# Reading a Mixed Surface: A Nanobody Against a DUF2442 Domain Protein

How does a small binder grip a surface that is greasy in the middle and charged around the edge? Oily side chains there reward close packing, but lysines and acids nearby punish a wrong charge or a polar group left without a partner. That was the problem posed by this site on a DUF2442 domain-containing protein from Pseudomonadota. The binder was a nanobody, a single antibody domain that reaches its target mainly through three loops, CDR1 to CDR3. The structures and binding effects described here were all predicted by computer, and none was measured.

Target sequence: MFYIKTIEPNAANYSIKITFSDNVTIIADFKELLEKGVMIALKNPATFNQVQIGHKGRSILWPEQDIDFCADSLRLKFYSSQAA

Starting nanobody sequence: QVQLVESGGGSVQAGGSLRLSCAASGYTFFIHSMGWFRQAPGKEREGVAALNTRDGRTYYADSVKGRFTVSLDNAKNTVYLQMNSLKPEDTALYYCAALVGGSRYPLEPSTYSYWGQGTQVTVSA

Predicted complex (target, then binder):
């Protein structure tokens, strides 16, 4: 089981650099996700940059918007894309 | 990038039952919740039931509590709506929707990112 150690949001391109407990780093690209539904709220750069690491590093979240993403889902999506 | 396909709609007499299915395919990694919505002619689309796919928590509109049950088959990425004790006022086009990210309001249509084409449910008096 991997835990998120650090996150570095970049609102200029709506990505988040995520480093896991095994020192793997991914770039989670949120650009396409921000076009629909509740995710539109994250287009505000100040809001996007408020992302936090969740309990025990098992997620990232925006608590005021009640938005969260599971660490395993982020790793599976973005590590498998770059590791192929 | 997410496709939702509803099925199971049809006609039934009042008091009857129907079970709707919604199969999700495509890039489903970030789906937080699945929801059922309905729209009758001349009315606004309204939330009926929703399920958080991570923890299984469910939400229901007051008008359907005790009669409708939402459930999930994780292996098939399929959400179901069991509709019992159907009434003529349940007649509507029923939509499946997928919510990405999360929401304080899981029955609010505007929070959902992906939508199916709908399946008709008609309940005769």

Residues are numbered sequentially along each chain. On the target, the greasy part comprised Leu33, Phe69, Leu74, Leu76 and Phe78, with Val38 and Met39 nearby. Around it lay Lys36, Lys77, Glu32, Asp66 and Asp68.

In the starting model, the binder's Phe30 in CDR1 filled much of the greasy patch. Its Arg54 in CDR2 paired with target Asp68, and CDR3 ran past Asp66, Asp68 and Val38. Each trial below changed the current lead, beginning with this design.

## Trial 1: S113K

The mutation replaced Ser113, late in the binder's CDR3, with lysine. It was far inferior by the score. Ser113 had packed against target Lys36, whereas the lysine variant gave no binding pose that could be trusted. A plausible reason is that a long, positively charged side chain sits poorly where a small neutral one had rested beside another lysine. The starting design remained the current lead.

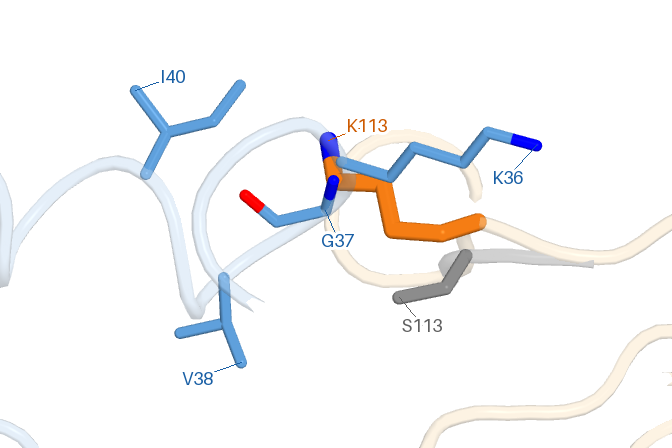
S113K laid onto the earlier design's pose, with the old side chain in gray, the new one in orange and target residues Lys36, Gly37, Val38 and Ile40 in blue. Dashes in these pictures mark polar contacts in a single prediction; the text counts only contacts that most of the models share.

## Trial 2: F29H

Here Phe29, in the binder's CDR1, became histidine. The mutation was far superior by the score and is expected to enhance affinity strongly. Phe29 had packed on target Leu76 while its backbone hydrogen-bonded to Ser73. His29 kept the packing but not that bond. Nearby, the side chains of binder Tyr27 and His32 gained hydrogen bonds to the backbones of Ser73 and Asp68, while Val100 lost its packing on Met39. Histidine is still aromatic but more polar than phenylalanine, which may suit the border between grease and charge. F29H was carried forward as the current lead.

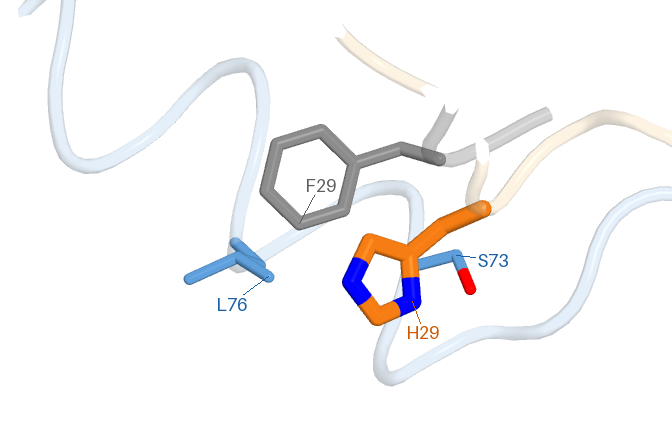
F29H in close-up, with target residues Ser73 and Leu76.

## Trial 3: L99F

Leu99, near the start of the binder's CDR3, was changed to phenylalanine. By the score this was far inferior to the current lead. Leucine had made only glancing contact with target Val38, and the phenylalanine variant produced no reliable pose. So little contact was at stake that the interface does not explain the size of the loss. The added bulk may have disturbed the loop. The F29H design stayed in front.

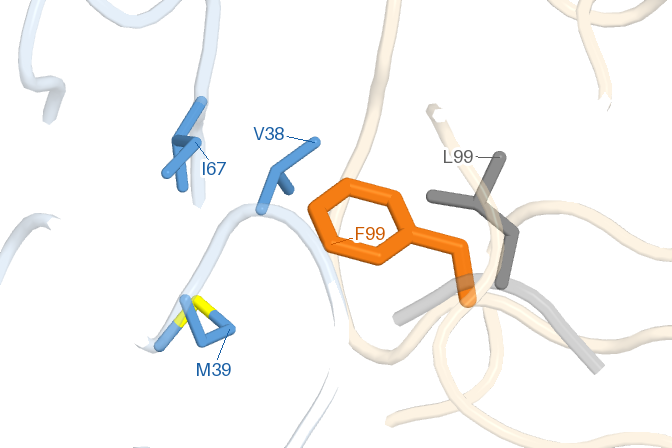
L99F in close-up, with target residues Val38, Met39 and Ile67.

## Trial 4: S113Q

Position 113 came up again, this time with glutamine in place of serine. The mutation is expected to reduce affinity severely. In the current lead, the Ser113 side chain hydrogen-bonded to the backbone of target Lys36 and packed against that residue. With glutamine, no dependable pose emerged. Since glutamine is neutral, charge alone cannot account for the losses at this position; extra length is a simpler shared explanation. Ser113 was retained.

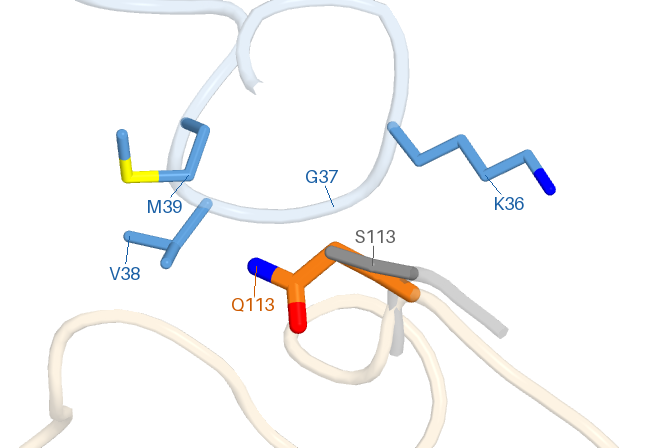
S113Q in close-up, with target residues Lys36, Gly37, Val38 and Met39.

## Trial 5: F30Y

Phe30, the central CDR1 residue, became tyrosine, a change that adds a single hydroxyl group. It was far inferior by the score. Phe30 had packed on target Leu33, Phe69, Ser73, Leu74, Lys77 and Phe78, and the tyrosine variant had no trustworthy pose to compare. A likely reason is that the hydroxyl brought polarity into a largely greasy setting. Phenylalanine stayed in the current lead.

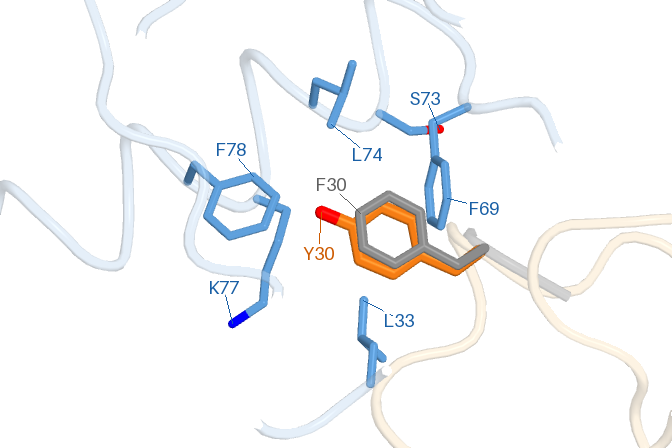
F30Y in close-up, with target residues Leu33, Phe69, Ser73, Leu74, Lys77 and Phe78.

## Trial 6: P106V

In the binder's CDR3, Pro106 was replaced with valine. The result was superior by the score, and the mutation is expected to enhance affinity. Neither side chain held a steady contact with the target, so any benefit had to be indirect. The one recorded gain was a hydrogen bond from binder Ser103 to target Asp66. Valine lacks proline's ring and its backbone constraint, which may have let the loop settle differently. P106V joined F29H in the current lead.

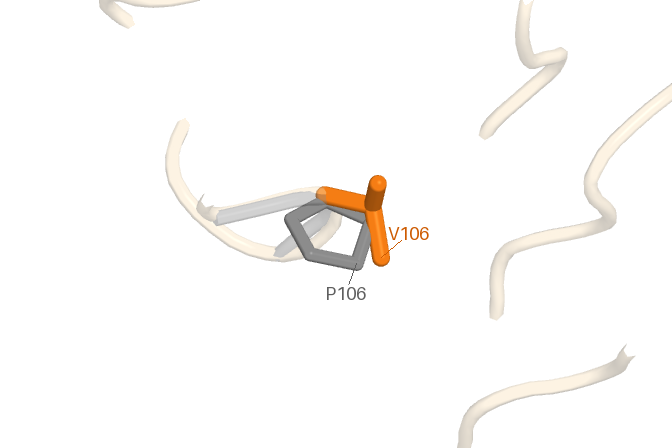
P106V in close-up, with no target residue near enough to be drawn.

## Trial 7: Y27H

Tyr27, at the start of the binder's CDR1, was exchanged for histidine. This was inferior by the score. Tyrosine had hydrogen-bonded through its side chain to the backbone of target Ser73 and packed on Leu76 and Lys77. Histidine kept only the packing on Lys77, although neighboring His29 now packed on Ser73. The smaller ring probably covered less of the surface. Tyr27 remained.

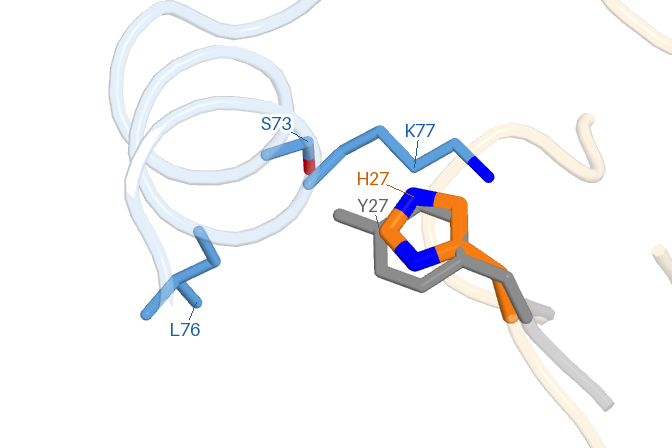
Y27H in close-up, with target residues Ser73, Leu76 and Lys77.

## Trial 8: S113T

Threonine then took the place of Ser113, adding just one methyl group. The mutation is expected to reduce affinity, though its predicted loss was smaller than those of lysine and glutamine. The hydrogen bond to the backbone of target Lys36 survived, but the packing on that residue did not. Even modest added bulk may be unwelcome here. The current lead kept its serine.

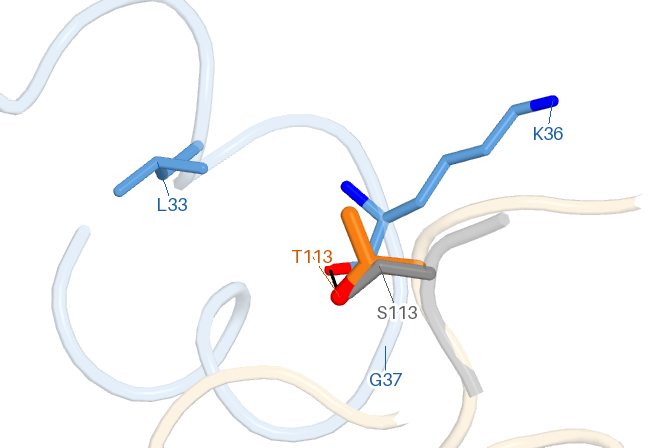
S113T in close-up, with target residues Leu33, Lys36 and Gly37.

## Trial 9: F30M

Methionine replaced Phe30, trading a flat aromatic ring for a flexible greasy chain. By the score, the variant was far inferior. Met30 still packed on target Phe69, Ser73, Leu74 and Lys77, but contact with Leu33 and Phe78 was gone. Around it, Tyr27 lost its hydrogen bond to Ser73 and its packing on Leu76, and His32 exchanged the backbone of Asp68 for that of Cys70. Greasiness alone was apparently not enough; the ring seems to matter too. Phe30 stayed.

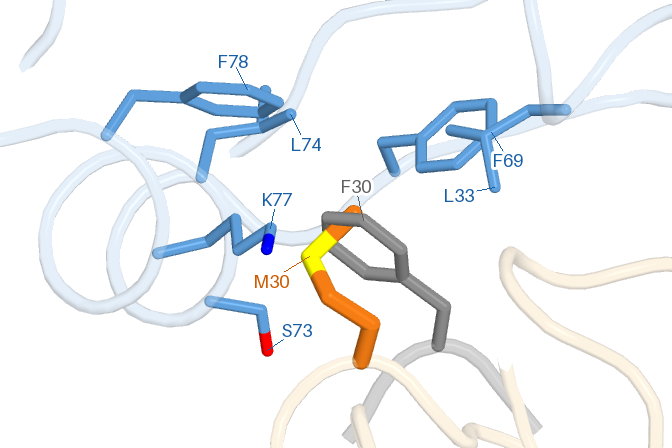
F30M in close-up, with target residues Leu33, Phe69, Ser73, Leu74, Lys77 and Phe78.

## Trial 10: Y27G

At position 27, tyrosine gave way to glycine, which has no side chain beyond a hydrogen. The mutation was inferior by the score. The hydrogen bond to the backbone of Ser73 and the packing on Leu76 and Lys77 all vanished, leaving position 27 without a steady target contact. Losing the aromatic side chain is a sufficient explanation. The current lead was unchanged.

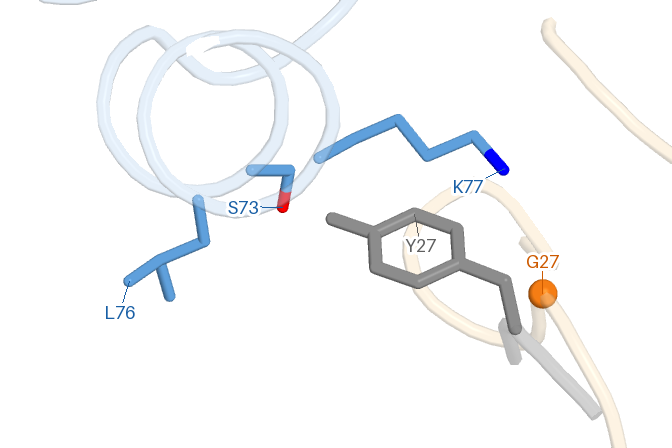
Y27G in close-up, with target residues Ser73, Leu76 and Lys77.

## Trial 11: S103Y

Ser103, in the binder's CDR3, was changed to tyrosine. The two designs were level by the score, so affinity is expected to be much the same. Serine had hydrogen-bonded to target Asp66. Tyrosine packed on Asp66 and Asp68 and hydrogen-bonded to Asp68 instead. One set of contacts seems to have stood in for the other. With no clear advantage, the mutation was not carried forward.

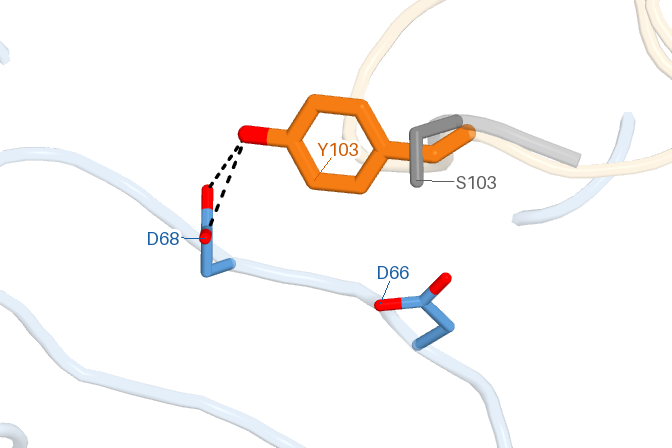
S103Y in close-up, with target residues Asp66 and Asp68.

## Trial 12: T111F

Phenylalanine replaced Thr111, a CDR3 residue whose backbone paired with the backbone of target Val38. The mutation is expected to reduce affinity drastically. The pairing survived, and Phe111 even packed on Val38. Elsewhere, however, Tyr27 lost its packing on Leu76, His32 its bond to Asp68 and Ser103 its bond to Asp66, though the backbone of Arg104 gained a bond to Asp66. The bulky ring may have shifted the binder enough to cost more than it earned. Thr111 stayed.

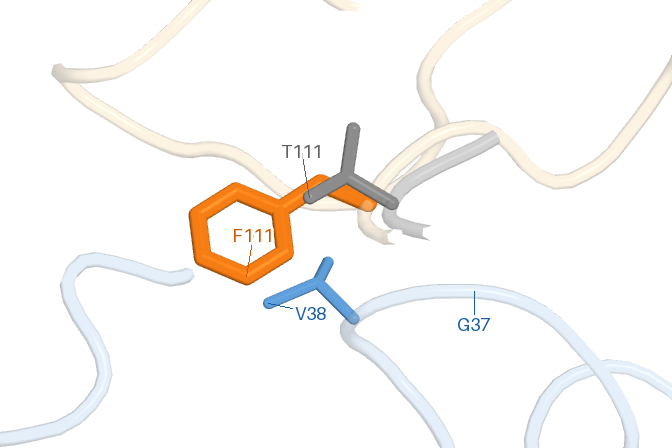
T111F in close-up, with target residues Gly37 and Val38.

## Trial 13: L99G

Leu99 returned, now changed to glycine. The variant was far inferior by the score. The faint contact with target Val38 disappeared, but the larger changes lay elsewhere: Ser103 lost its hydrogen bond to Asp66 and Arg104 its salt bridge with the same residue, while His32 gained a hydrogen bond to Asp68. Both a larger and a smaller residue had now failed at position 99, so leucine may help to hold the loop in shape. It was kept.

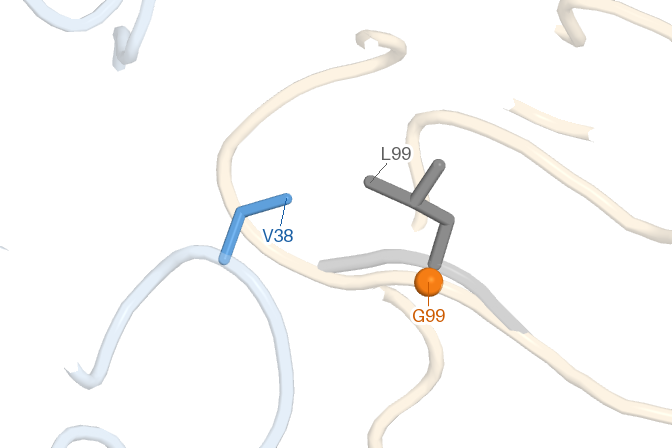
L99G in close-up, with target residue Val38.

## Trial 14: H32N

His32, in the binder's CDR1, became asparagine. This was inferior by the score. The histidine side chain had hydrogen-bonded to the backbone of target Asp68; asparagine, also polar, only grazed that residue. Its shorter side chain may not have reached far enough. His32 remained in the current lead.

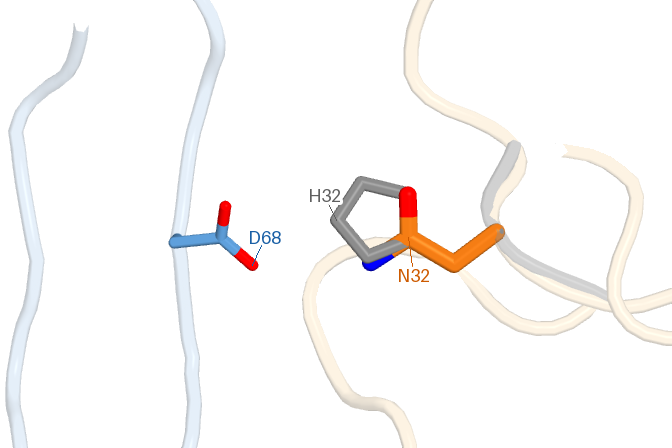
H32N in close-up, with target residue Asp68.

## Trial 15: Y27W

Tryptophan, the largest aromatic residue, replaced Tyr27. The mutation is expected to reduce affinity greatly. Trp27 held no steady contact with the target. His32 moved its hydrogen bond from the backbone of Asp68 to that of Cys70, and Gly101 lost its backbone pairing with Asp68. New packing by His29 on Lys77 and by Val100 on Leu33 did not make up the difference. Tryptophan was probably too bulky for this spot. Tyrosine stayed.

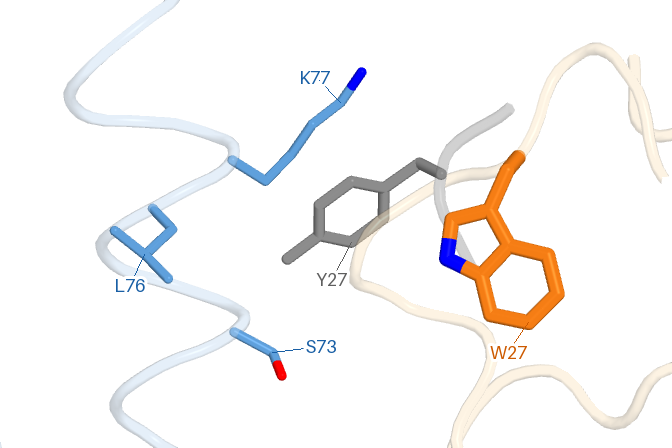
Y27W in close-up, with target residues Ser73, Leu76 and Lys77.

## Trial 16: Y27R

Arginine was the last replacement at position 27. It was far inferior by the score, despite forming a salt bridge with target Glu32. Arg27 also packed on Lys77, placing two positive charges close together, and the former contacts with Ser73 and Leu76 were lost. His32 and Ser103 gave up their hydrogen bonds to Asp68 and Asp66. Repulsion from Lys77 may have offset the new attraction. The current lead held.

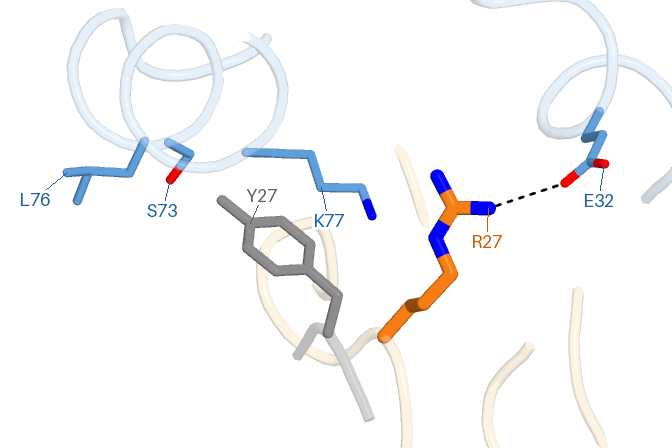
Y27R in close-up, with target residues Glu32, Ser73, Leu76 and Lys77.

## Trial 17: F30N

Asparagine, small and polar, replaced Phe30. Affinity is expected to fall sharply. Of the six target residues that Phe30 had packed on, only Phe69 remained in contact. Tyr27 also lost its packing on Leu76, and Ser113 its bond to Lys36. Val100 and Tyr114 packed on Leu33, but this did not rescue the design. A polar side chain is a poor substitute for a greasy ring here. Phe30 was kept.

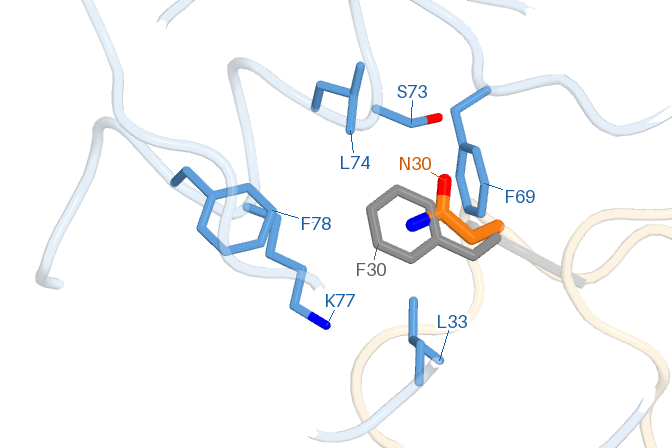
F30N in close-up, with target residues Leu33, Phe69, Ser73, Leu74, Lys77 and Phe78.

## Trial 18: V100R

The final mutation placed arginine at Val100 in the binder's CDR3. It was far inferior by the score. Valine had packed on target Phe69, and the arginine variant yielded no convincing pose. A long, charged side chain probably fits badly against that greasy neighbor. The current lead was left as it stood.

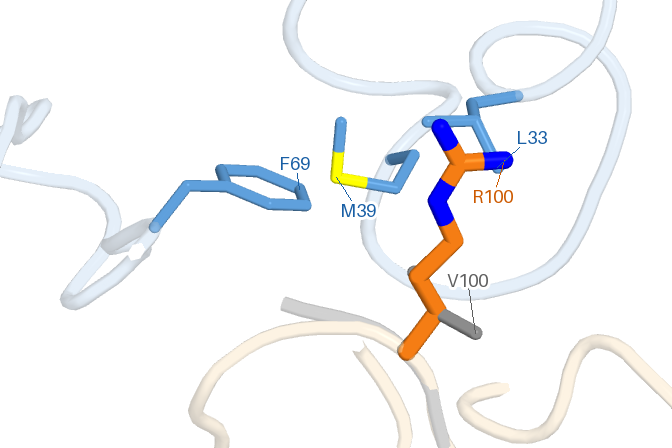
V100R laid onto the earlier design's pose, with target residues Leu33, Met39 and Phe69.

## What this target wants from a binder

The best design overall was the starting nanobody with F29H/P106V, far superior to the start by the score.

Final nanobody sequence: QVQLVESGGGSVQAGGSLRLSCAASGYTHFIHSMGWFRQAPGKEREGVAALNTRDGRTYYADSVKGRFTVSLDNAKNTVYLQMNSLKPEDTALYYCAALVGGSRYVLEPSTYSYWGQGTQVTVSA

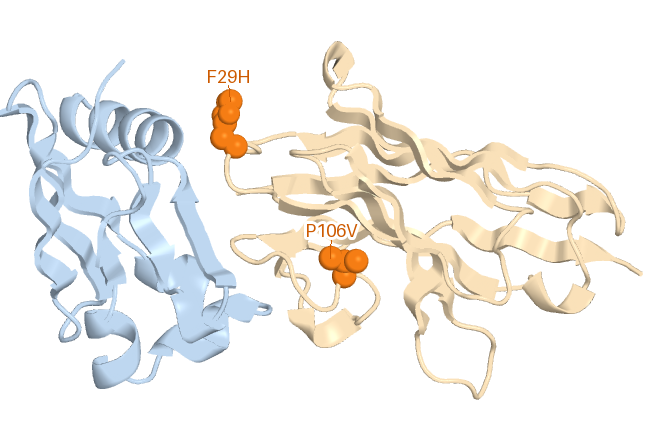
The whole final complex, with the target in pale blue, the binder in pale orange and the side chains that differ from the start as orange spheres.

The predictions favor an aromatic, fully greasy anchor at position 30: phenylalanine outranked tyrosine, methionine and asparagine. At position 27 they favor tyrosine, which combines a hydrogen bond with packing; histidine and glycine lost ground, and tryptophan and arginine lost more. Histidine was preferred to phenylalanine at 29 and to asparagine at 32.

In CDR3, small serine was favored at 113 over three larger residues, while Thr111 and Val100 each outranked the single bulky or charged replacement tried. Leucine was favored at 99, though its contacts do not say why. Position 103 tolerated serine or tyrosine beside the target's acids. Valine at 106 helped without touching the target, so its effect is the hardest to explain.

Arg54, Gly101 and Arg104 all engaged Asp66 or Asp68 in the final model, but none was mutated, so their importance remains an inference. What the predictions advise against is polarity in the greasy center, positive charge near Lys36 or Lys77, and bulk where CDR3 runs close to the target. A new contact was no guarantee of a gain: several variants formed one and still ranked lower because, it seems, they disturbed the rest of the interface.